Tuning a nanobody against an actinomycete monooxygenase

An arginine on one of the target's helices stands out at this site, offering a positive charge amid hydrophobic side chains and near an exposed strand edge. The target is an antibiotic biosynthesis monooxygenase from Actinomycetes, possibly just one domain of it, and the binder is a nanobody.

Target sequence: MTAVTLMMLARIPEDGLPAFDTYENTVLPLLARYRGTLERRLRGTDDRTEIHLITFASEADYQAYRKDPERLAAAPGLQASRAEVEVFTVRDLG

Starting nanobody: QVQLVESGGGSVQAGGSLRLSCAASGQTLGISWLGWFRQAPGKEREGVAALYTDDSRTYYADSVKGRFTVSLDNAKNTVYLQMNSLKPEDTALYYCAATHRYFNVKLPEGKFDYWGQGTQVTVSA

Predicted structure:
């Protein structure tokens, strides 16, 4: 099984940060259930962006994380934050 | 980054059925939404159906509810549109669309980043 690396980019509205943080505190601990690791978590200095570098042991592990019942139940919090989130695969160039 | 190839279009008599397929390749991991859009001659492109990949929620335009079903085969990275009880008004070029963006509103046409070339559906009276 080949490890997969993902980039998450979030753009967070001014008044959405508390809801976004609550969401993150709920879902990031779930990564470990699926052999996922938060390699880096970076926030823009104005608190309006956040970047994650995340690895999973396999694509199947990532798909299982996405479907985790606790993660899905937390989705309204992400909605309330109105953050715009993208996730895409990357490779580490060194 | 995501390539989408539609197939399954064709000509059919009113009341008939067709199943459209859309094969996705490239950065398919992380696709959050898959959708079907259509454009009839002289009309603006409109949303037909969409599927949210995290929990398989589906949304349909009112004009197709109960007649069309969107579904996803994750193993093949292929989304389907089953079209039943076809009407001449369903005649259009049908597009598959995808995005990596997470949003939580109905068929927001401007949020889809990747588009197929389309497959023609023609329904004769």
């Amino acid at each position: 099984m080949t490890a997969v690396t993902l980039m998450m980019l979030a753009r967070i509205p001014e008044d959405g940060l508390p809801a976004f943080d609550t969401y993150e505190n709920t879902v990031l601990p779930l990564l470990a259930r699926y052999r996922g690791t938060l390699e880096r978590r970076l926030r823009g200095t104005d608190d309006r962006t956040e970047i994650h570098l995340i690895t999973f042991a396999s694509e199947a592990d990532y798909q299982a994380y996405r479907k985790d019942p606790e993660r899905l139940a937390a989705a309204p919090g992400l909605q309330a934050s109105r953050a715009e989130v993208e996730v895409f695969t990357v490779r580490d160039l060194g | 980054q995501v390539q989408l190839v539609e197939s399954g279009g064709g000509s059919v008599q009113a009341g008939g059925s067709l199943r459209l397929s859309c094969a996705a390749s490239g950065q398919t991991l992380g696709i959050s939404w898959l959708g079907w859009f259509r454009q009839a001659p002289g009309k603006e492109r409109e949303g037909v159906a969409a599927l949210y990949t995290d929990d398989s929620r589906t949304y349909y335009a009112d004009s197709v509810k109960g007649r069309f079903t969107v579904s996803l085969d994750n193993a093949k990275n292929t989304v389907y549109l089953q079209m039943n009880s076809l009407k001449p008004e369903d005649t259009a070029l049908y597009y598959c669309a995808a995005t990596h963006r997470y949003f939580n509103v109905k068929l927001p046409e401007g949020k889809f980043d990747y588009w197929g070339q389309g497959t023609q559906v023609t329904v004769s009276a």

All structures and shifts in affinity described here come from computation, and no experiment has checked them. Residues are numbered sequentially along each chain, without an antibody numbering scheme.

The arginine is target Arg66. The nanobody's CDR1 and CDR2 loops meet at this residue, while CDR3 follows the target strand containing Val85. Each variant makes swaps in the incumbent, the best nanobody so far, and is compared with it.

1. The first swap, p.Tyr102Leu, replaces a CDR3 tyrosine that packs against target Val85 and forms a backbone hydrogen bond with it. The change is expected to reduce affinity. No reliable binding mode emerges, but leucine may lack the broad surface of the aromatic ring.

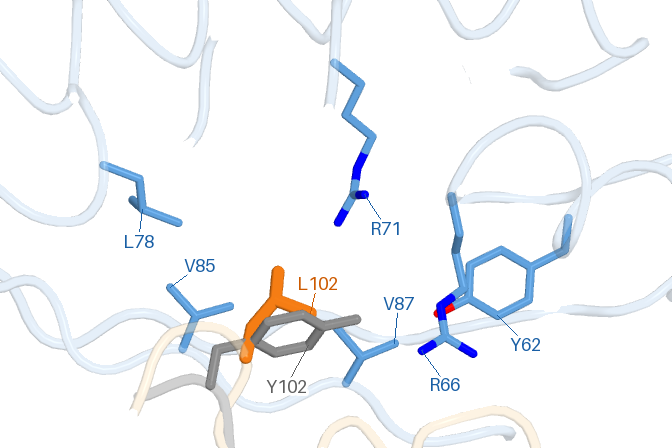
The p.Tyr102Leu swap near target Tyr62, Arg66 and Val85, with the old side chain gray, the new one orange and target residues blue. Only one of the repeated predictions is pictured each time, with dashes for its possible hydrogen bonds; the text counts only contacts that most of the models share.

2. With p.Tyr102Arg, the same ring beside target Val85 becomes a long, charged side chain. Reduced affinity is expected, and the model cannot place the nanobody with confidence. Positive charge may sit poorly so near target Arg66 and Arg71.

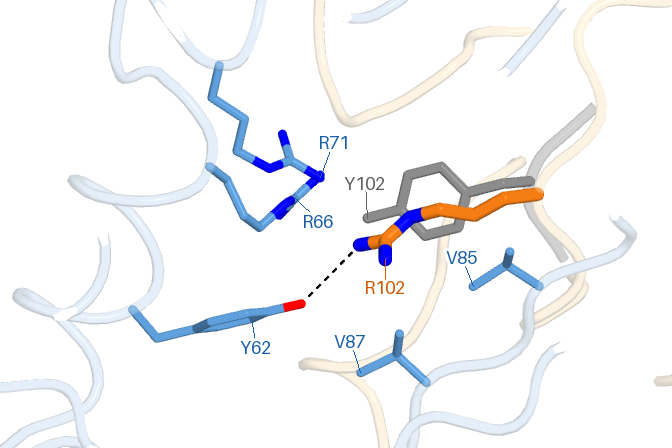
The p.Tyr102Arg swap with target Arg66, Arg71 and Val85.

3. Next, p.Tyr102Pro alters both the side chain and the backbone that meet target Val85. This is expected to reduce affinity greatly. The pose is uncertain, but proline has no amide hydrogen to donate and restricts the backbone, so it probably disrupts pairing with the strand.

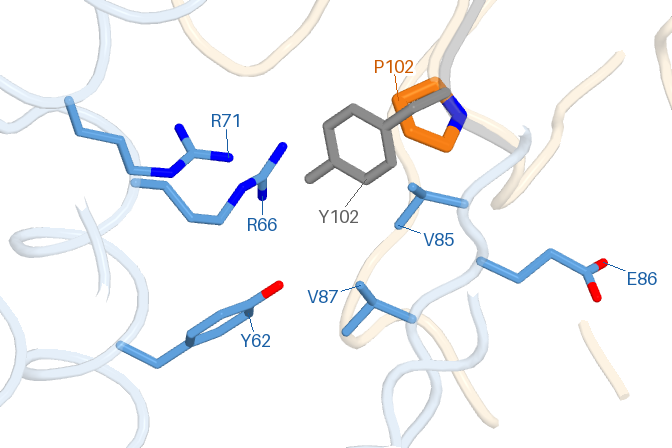
The p.Tyr102Pro variant overlaid on the earlier pose, near target Val85, Glu86 and Val87.

4. In CDR2, p.Asp54Asn neutralizes an aspartate that packs against target Arg66 and forms salt bridges with Arg66 and Arg71. A large reduction in affinity is expected, and no dependable pose is found. Since asparagine is nearly the same shape, the missing charge is the likely cause.

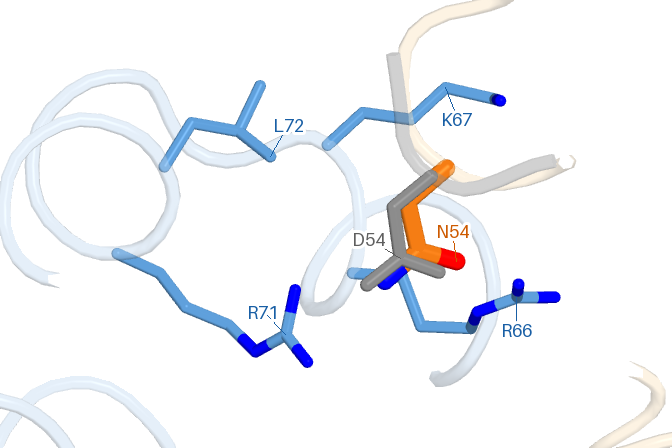
The p.Asp54Asn variant overlaid on the earlier pose, with target Arg66, Lys67 and Arg71.

5. The neighboring aspartate, which rests against target Leu72, is shortened by p.Asp55Ser. The variant is expected to reduce affinity sharply, and its placement is unresolved. That modest contact hardly explains the loss; the aspartate might also shape the loop or complement the basic surface nearby.

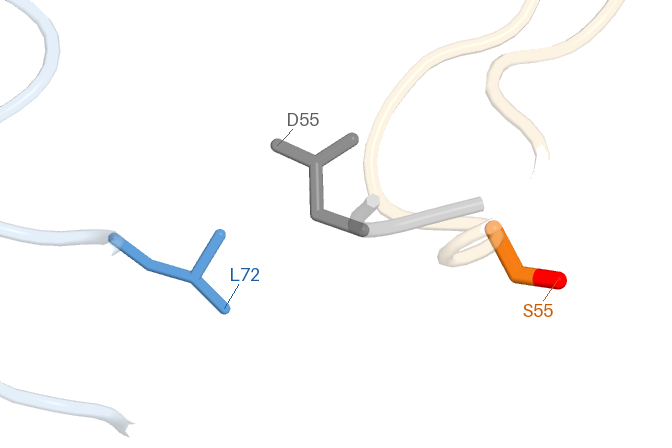
The p.Asp55Ser variant overlaid on the earlier pose, beside target Leu72.

6. Back in CDR3, p.Tyr102Trp enlarges the ring lying on target Val85. Affinity is expected to stay about the same, so the incumbent remains. Tryptophan keeps the Val85 packing and backbone bond and also reaches target Arg66 and Val87. A large aromatic seems to suit this position, although the added contact brings no evident gain.

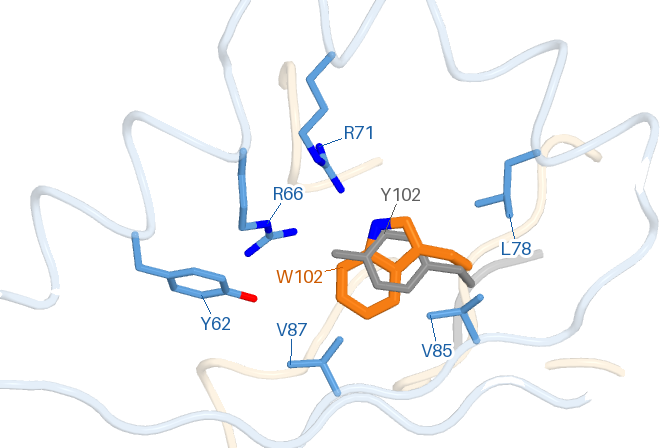
The p.Tyr102Trp swap among target Arg66, Val85 and Val87.

7. With p.Asp55Ile, a branched hydrophobic residue replaces the aspartate against target Leu72. The swap is expected to reduce affinity severely and yields no trustworthy pose. As both serine and isoleucine fare badly, aspartate's charge or conformational preferences probably matter more than matching the leucine's hydrophobicity.

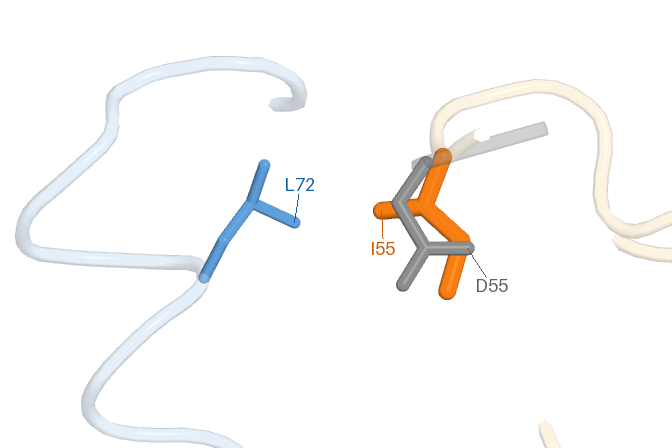
The p.Asp55Ile variant overlaid on the earlier pose, next to target Leu72.

8. The CDR3 swap p.His100Ser removes a ring that packs on target Phe88. Here the expectation is reduced affinity. The model settles on no clear arrangement, though serine may be too short to engage the strand well.

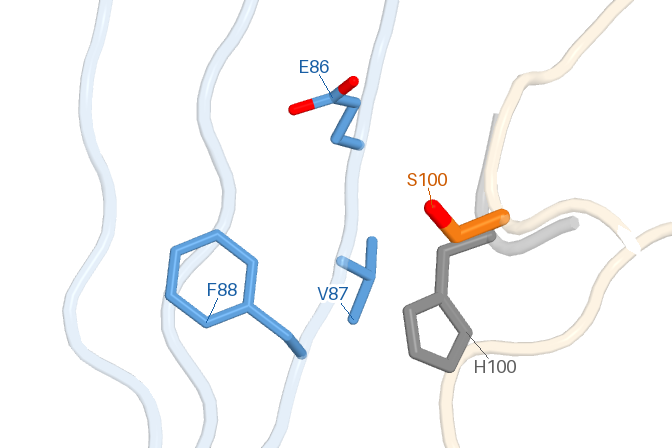
The p.His100Ser swap facing target Glu86, Val87 and Phe88.

9. The pair p.His100Asn/p.Tyr102Leu changes the residues lying on target Phe88 and Val85, respectively. Together they are expected to reduce affinity, again without a convincing pose. Leu102 was already unfavorable alone, so this says little about Asn100.

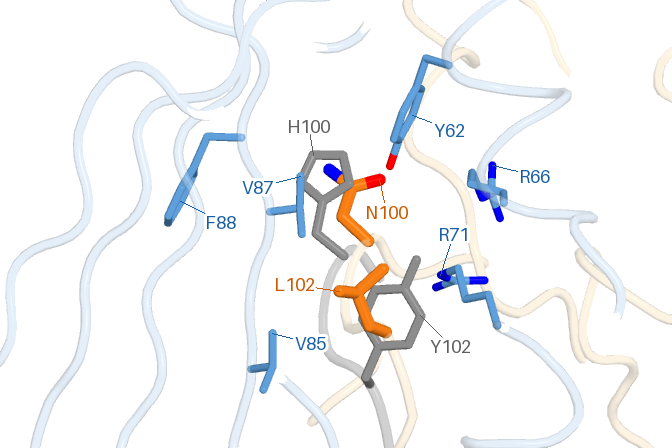
The p.His100Asn/p.Tyr102Leu swaps with target Val85, Val87 and Phe88.

10. With p.Asp54Tyr, a bulky ring replaces the partner of target Arg66 and Arg71. Affinity is expected to be much reduced, and the binding mode is uncertain. Tyrosine, like asparagine, is neutral, which supports the inference that this pair of arginines needs a negative charge.

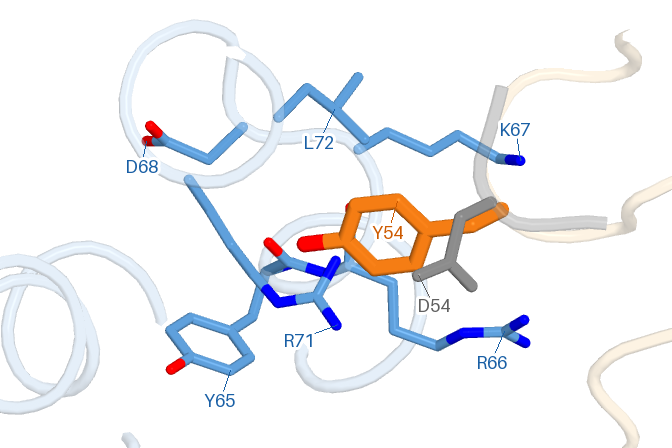
The p.Asp54Tyr variant overlaid on the earlier pose, near target Arg66, Lys67 and Arg71.

11. In CDR1, p.Gly30Ile adds a side chain where glycine only grazes target Tyr62 and Val87. This is expected to enhance affinity, and the variant becomes the incumbent. Ile30 packs on target Val87 and Phe88, plausibly covering underused hydrophobic surface. Elsewhere, binder His100 gains a hydrogen bond to target Glu86 and binder Asp113 is no longer close to that like charge, while binder Gln27 loses its bond to the target's Thr89 backbone.

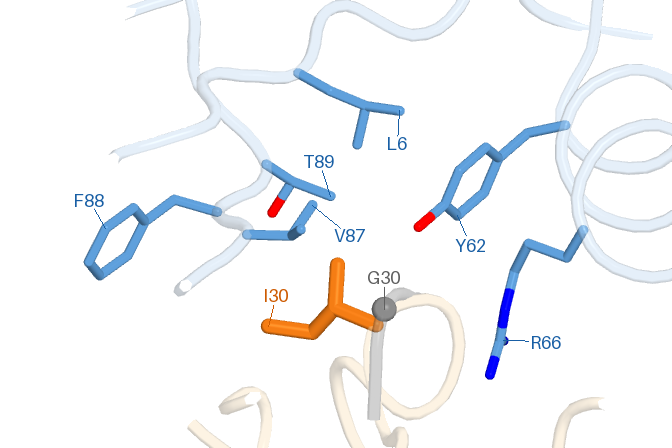
The p.Gly30Ile swap among target Tyr62, Val87 and Phe88.

12. Next comes p.Leu29Phe/p.His100Asn. In the incumbent, Leu29 packs on target Glu59, Tyr62 and Gln63, while His100 touches target Glu86 and Phe88 and pairs with the Val87 backbone. Enhanced affinity is expected, and both swaps are carried forward. Phe29 extends the packing to target Val4 and Thr89; Asn100 gives up the Glu86 and Phe88 contacts but adds a hydrogen bond to the Val87 backbone. Fuller packing or better strand pairing could outweigh the loss of binder Arg101's salt bridge to target Glu86, but neither swap can be credited separately.

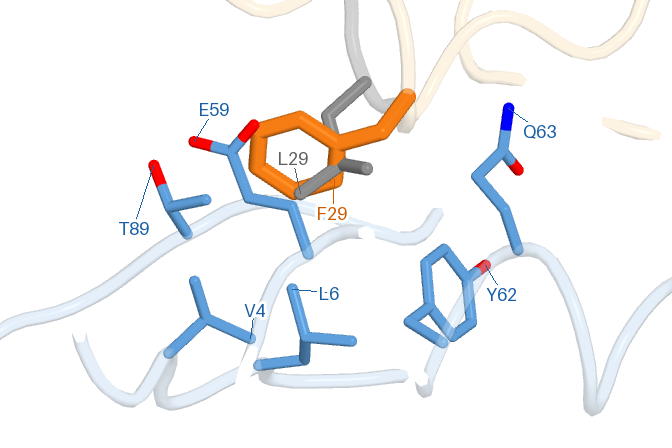
The p.Leu29Phe swap amid target Val4, Glu59, Tyr62, Gln63 and Thr89.

13. In p.Tyr102Pro/p.Phe103Met, the outgoing tyrosine now packs on target Leu78 while pairing with Val85, and the phenylalanine rests on target Glu84. The combination is expected to reduce affinity drastically. The nanobody shifts: Pro102 lies on target Glu86 without the Val85 bond, Met103 only brushes Glu84, and CDR2 loses its hydrogen bonds to target Lys67. Given its earlier result alone, proline is the likelier cause.

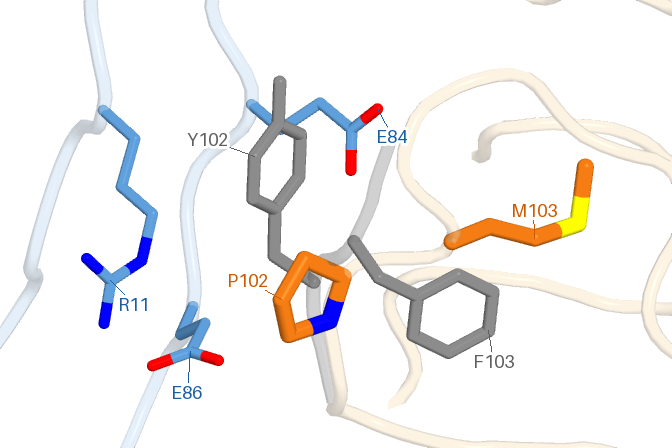
The p.Tyr102Pro/p.Phe103Met swaps near target Arg11, Glu84 and Glu86, with the old binder overlaid on the new pose.

14. The CDR3 swap p.Val105Glu puts an acid in place of a valine that has no persistent contact with the target. It is expected to enhance affinity, making this variant the incumbent. The only new feature is that Glu105 comes near target Glu84, a like charge that should repel it. The contacts do not explain the gain.

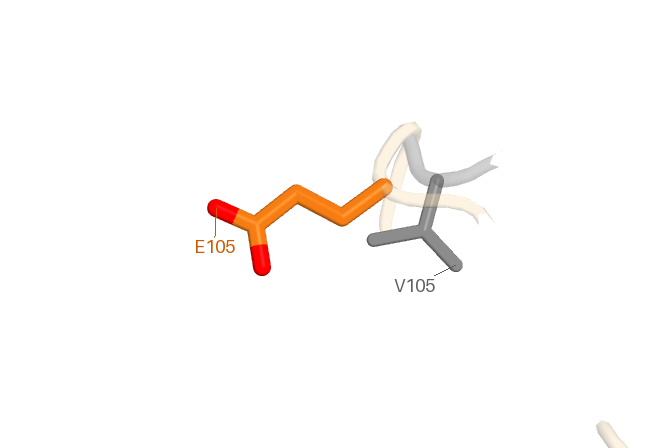
The p.Val105Glu swap, with no target residue near enough to be drawn.

15. On this background, p.Tyr102Leu again replaces the tyrosine that packs on target Leu78 and pairs with Val85. The swap is expected to reduce affinity substantially. Leucine keeps the backbone bond and packs on target Val85 and Val87, but loses Leu78. Binder Asn104 also loses its bond to target Gln79, and binder Asp113 approaches target Glu86. Backbone pairing alone seems insufficient without the ring.

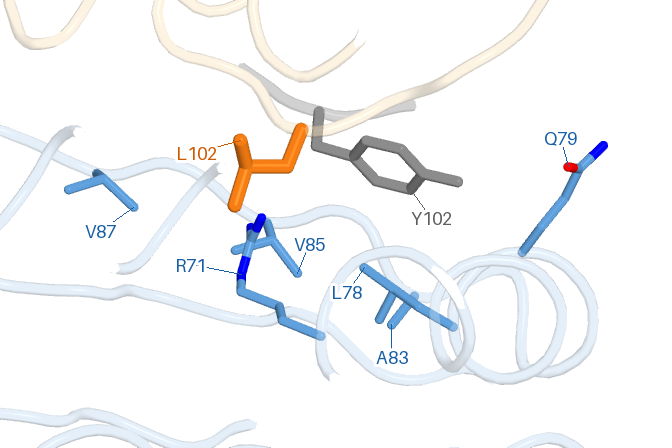
The p.Tyr102Leu swap with target Leu78, Gln79, Val85 and Val87.

16. The variant p.Tyr102Leu/p.Asn104Leu replaces that tyrosine and an asparagine that packs on target Gln79 and hydrogen bonds to its backbone. A steep reduction in affinity is expected. Leu102 keeps to target Val85 without reaching Leu78, and Leu104 retains the packing but not the bond. Binder Arg101 regains its salt bridge to target Glu86, apparently without making up for this. Leu102 could account for the whole loss, leaving Leu104's effect unclear.

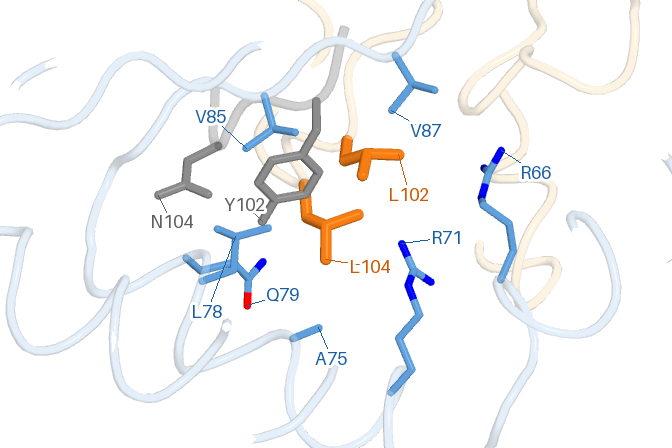
The p.Tyr102Leu/p.Asn104Leu swaps near target Leu78, Gln79 and Val85.

17. With p.Ser32Leu/p.Ser56Gly, the changes fall on a CDR1 serine that skims target Arg66 and a CDR2 serine with no lasting target contact. Affinity is expected to be essentially unchanged, and neither swap is kept. Leu32 only grazes target Arg66 and Val87, and Gly56 remains uninvolved, suggesting that both positions are peripheral.

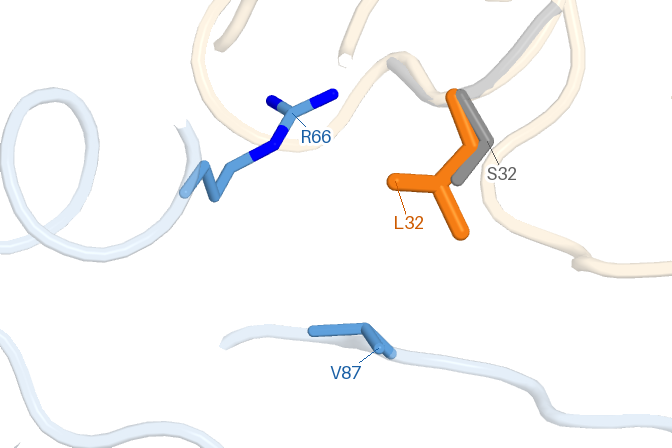
The p.Ser32Leu swap beside target Arg66 and Val87.

18. The pair p.Phe29Leu/p.Asn104Gly trims the ring spanning target Val4, Glu59, Tyr62, Gln63 and Thr89 and removes the side chain at target Gln79. This is expected to reduce affinity. Leu29 no longer reaches Val4, Gly104 loses the Gln79 bond and makes only glancing contact, and binder Tyr102 leaves target Leu78. Either swap could be responsible, and renewed packing by binder Ile30 apparently does not compensate.

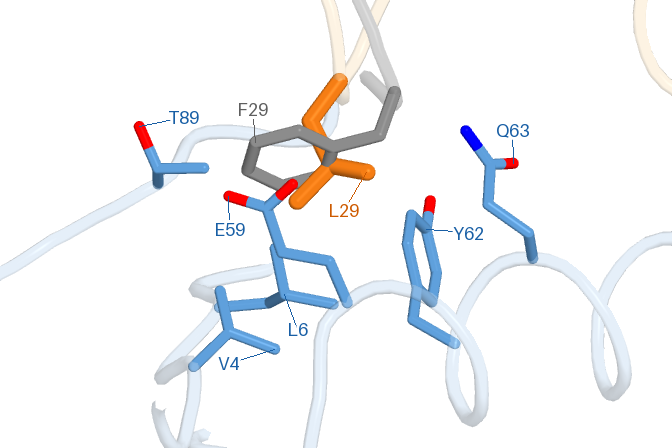
The p.Phe29Leu swap with target Val4, Glu59, Tyr62, Gln63 and Thr89.

19. In p.Arg101Phe/p.Phe103Tyr, the outgoing residues pack on target Glu86 and Glu84, respectively. The variant is expected to reduce affinity by a wide margin. Both packing contacts survive, and Tyr103 adds a hydrogen bond to Glu84, but binder Tyr102 loses target Leu78 and binder Asn104 loses its Gln79 bond. Removing positive charge beside an acidic strand may contribute, although the swaps' effects cannot be separated.

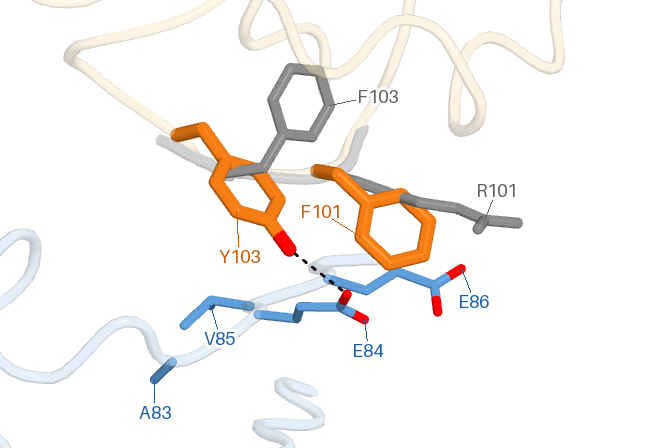
The p.Arg101Phe/p.Phe103Tyr swaps along target Glu84, Val85 and Glu86.

The best design overall is variant 14, carrying p.Leu29Phe/p.Gly30Ile/p.His100Asn/p.Val105Glu. It is expected to enhance affinity greatly over the starting nanobody, and its interface is modelled with confidence.

Final nanobody: QVQLVESGGGSVQAGGSLRLSCAASGQTFIISWLGWFRQAPGKEREGVAALYTDDSRTYYADSVKGRFTVSLDNAKNTVYLQMNSLKPEDTALYYCAATNRYFNEKLPEGKFDYWGQGTQVTVSA

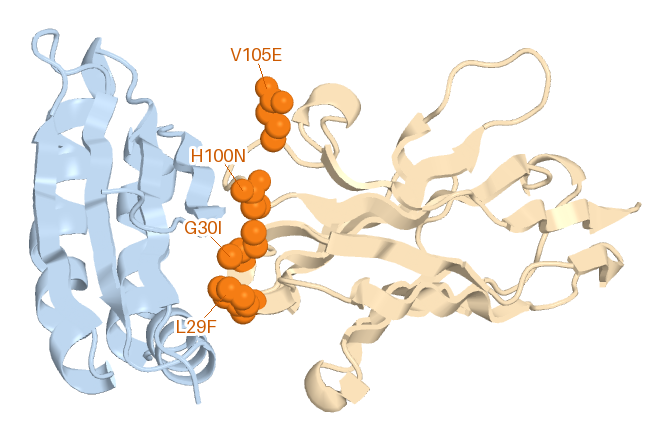
The final complex, with the target pale blue, the binder pale orange and side chains that differ from the start as orange spheres.

Against this target, the predictions favor an acid at binder position 54, facing target Arg66 and Arg71, with Asp55 kept beside it. In CDR1 they favor hydrophobic bulk: Ile30, although its own packing varies between models, and Phe29 between the helix and strands. Phe29 was gained together with Asn100, whose amide bonds to the target's Val87 backbone.

In CDR3 they favor a large aromatic at position 102, with a backbone free to pair with target Val85. The best model also places binder Asn104 at target Gln79, Arg101 at Glu86, and Phe103 and Lys111 at Glu84, though no variant isolates these roles. Glu105 is favored for reasons that remain unclear. The predictions argue against neutral replacements at binder positions 54 and 55, serine at 100, and leucine, arginine or proline at 102.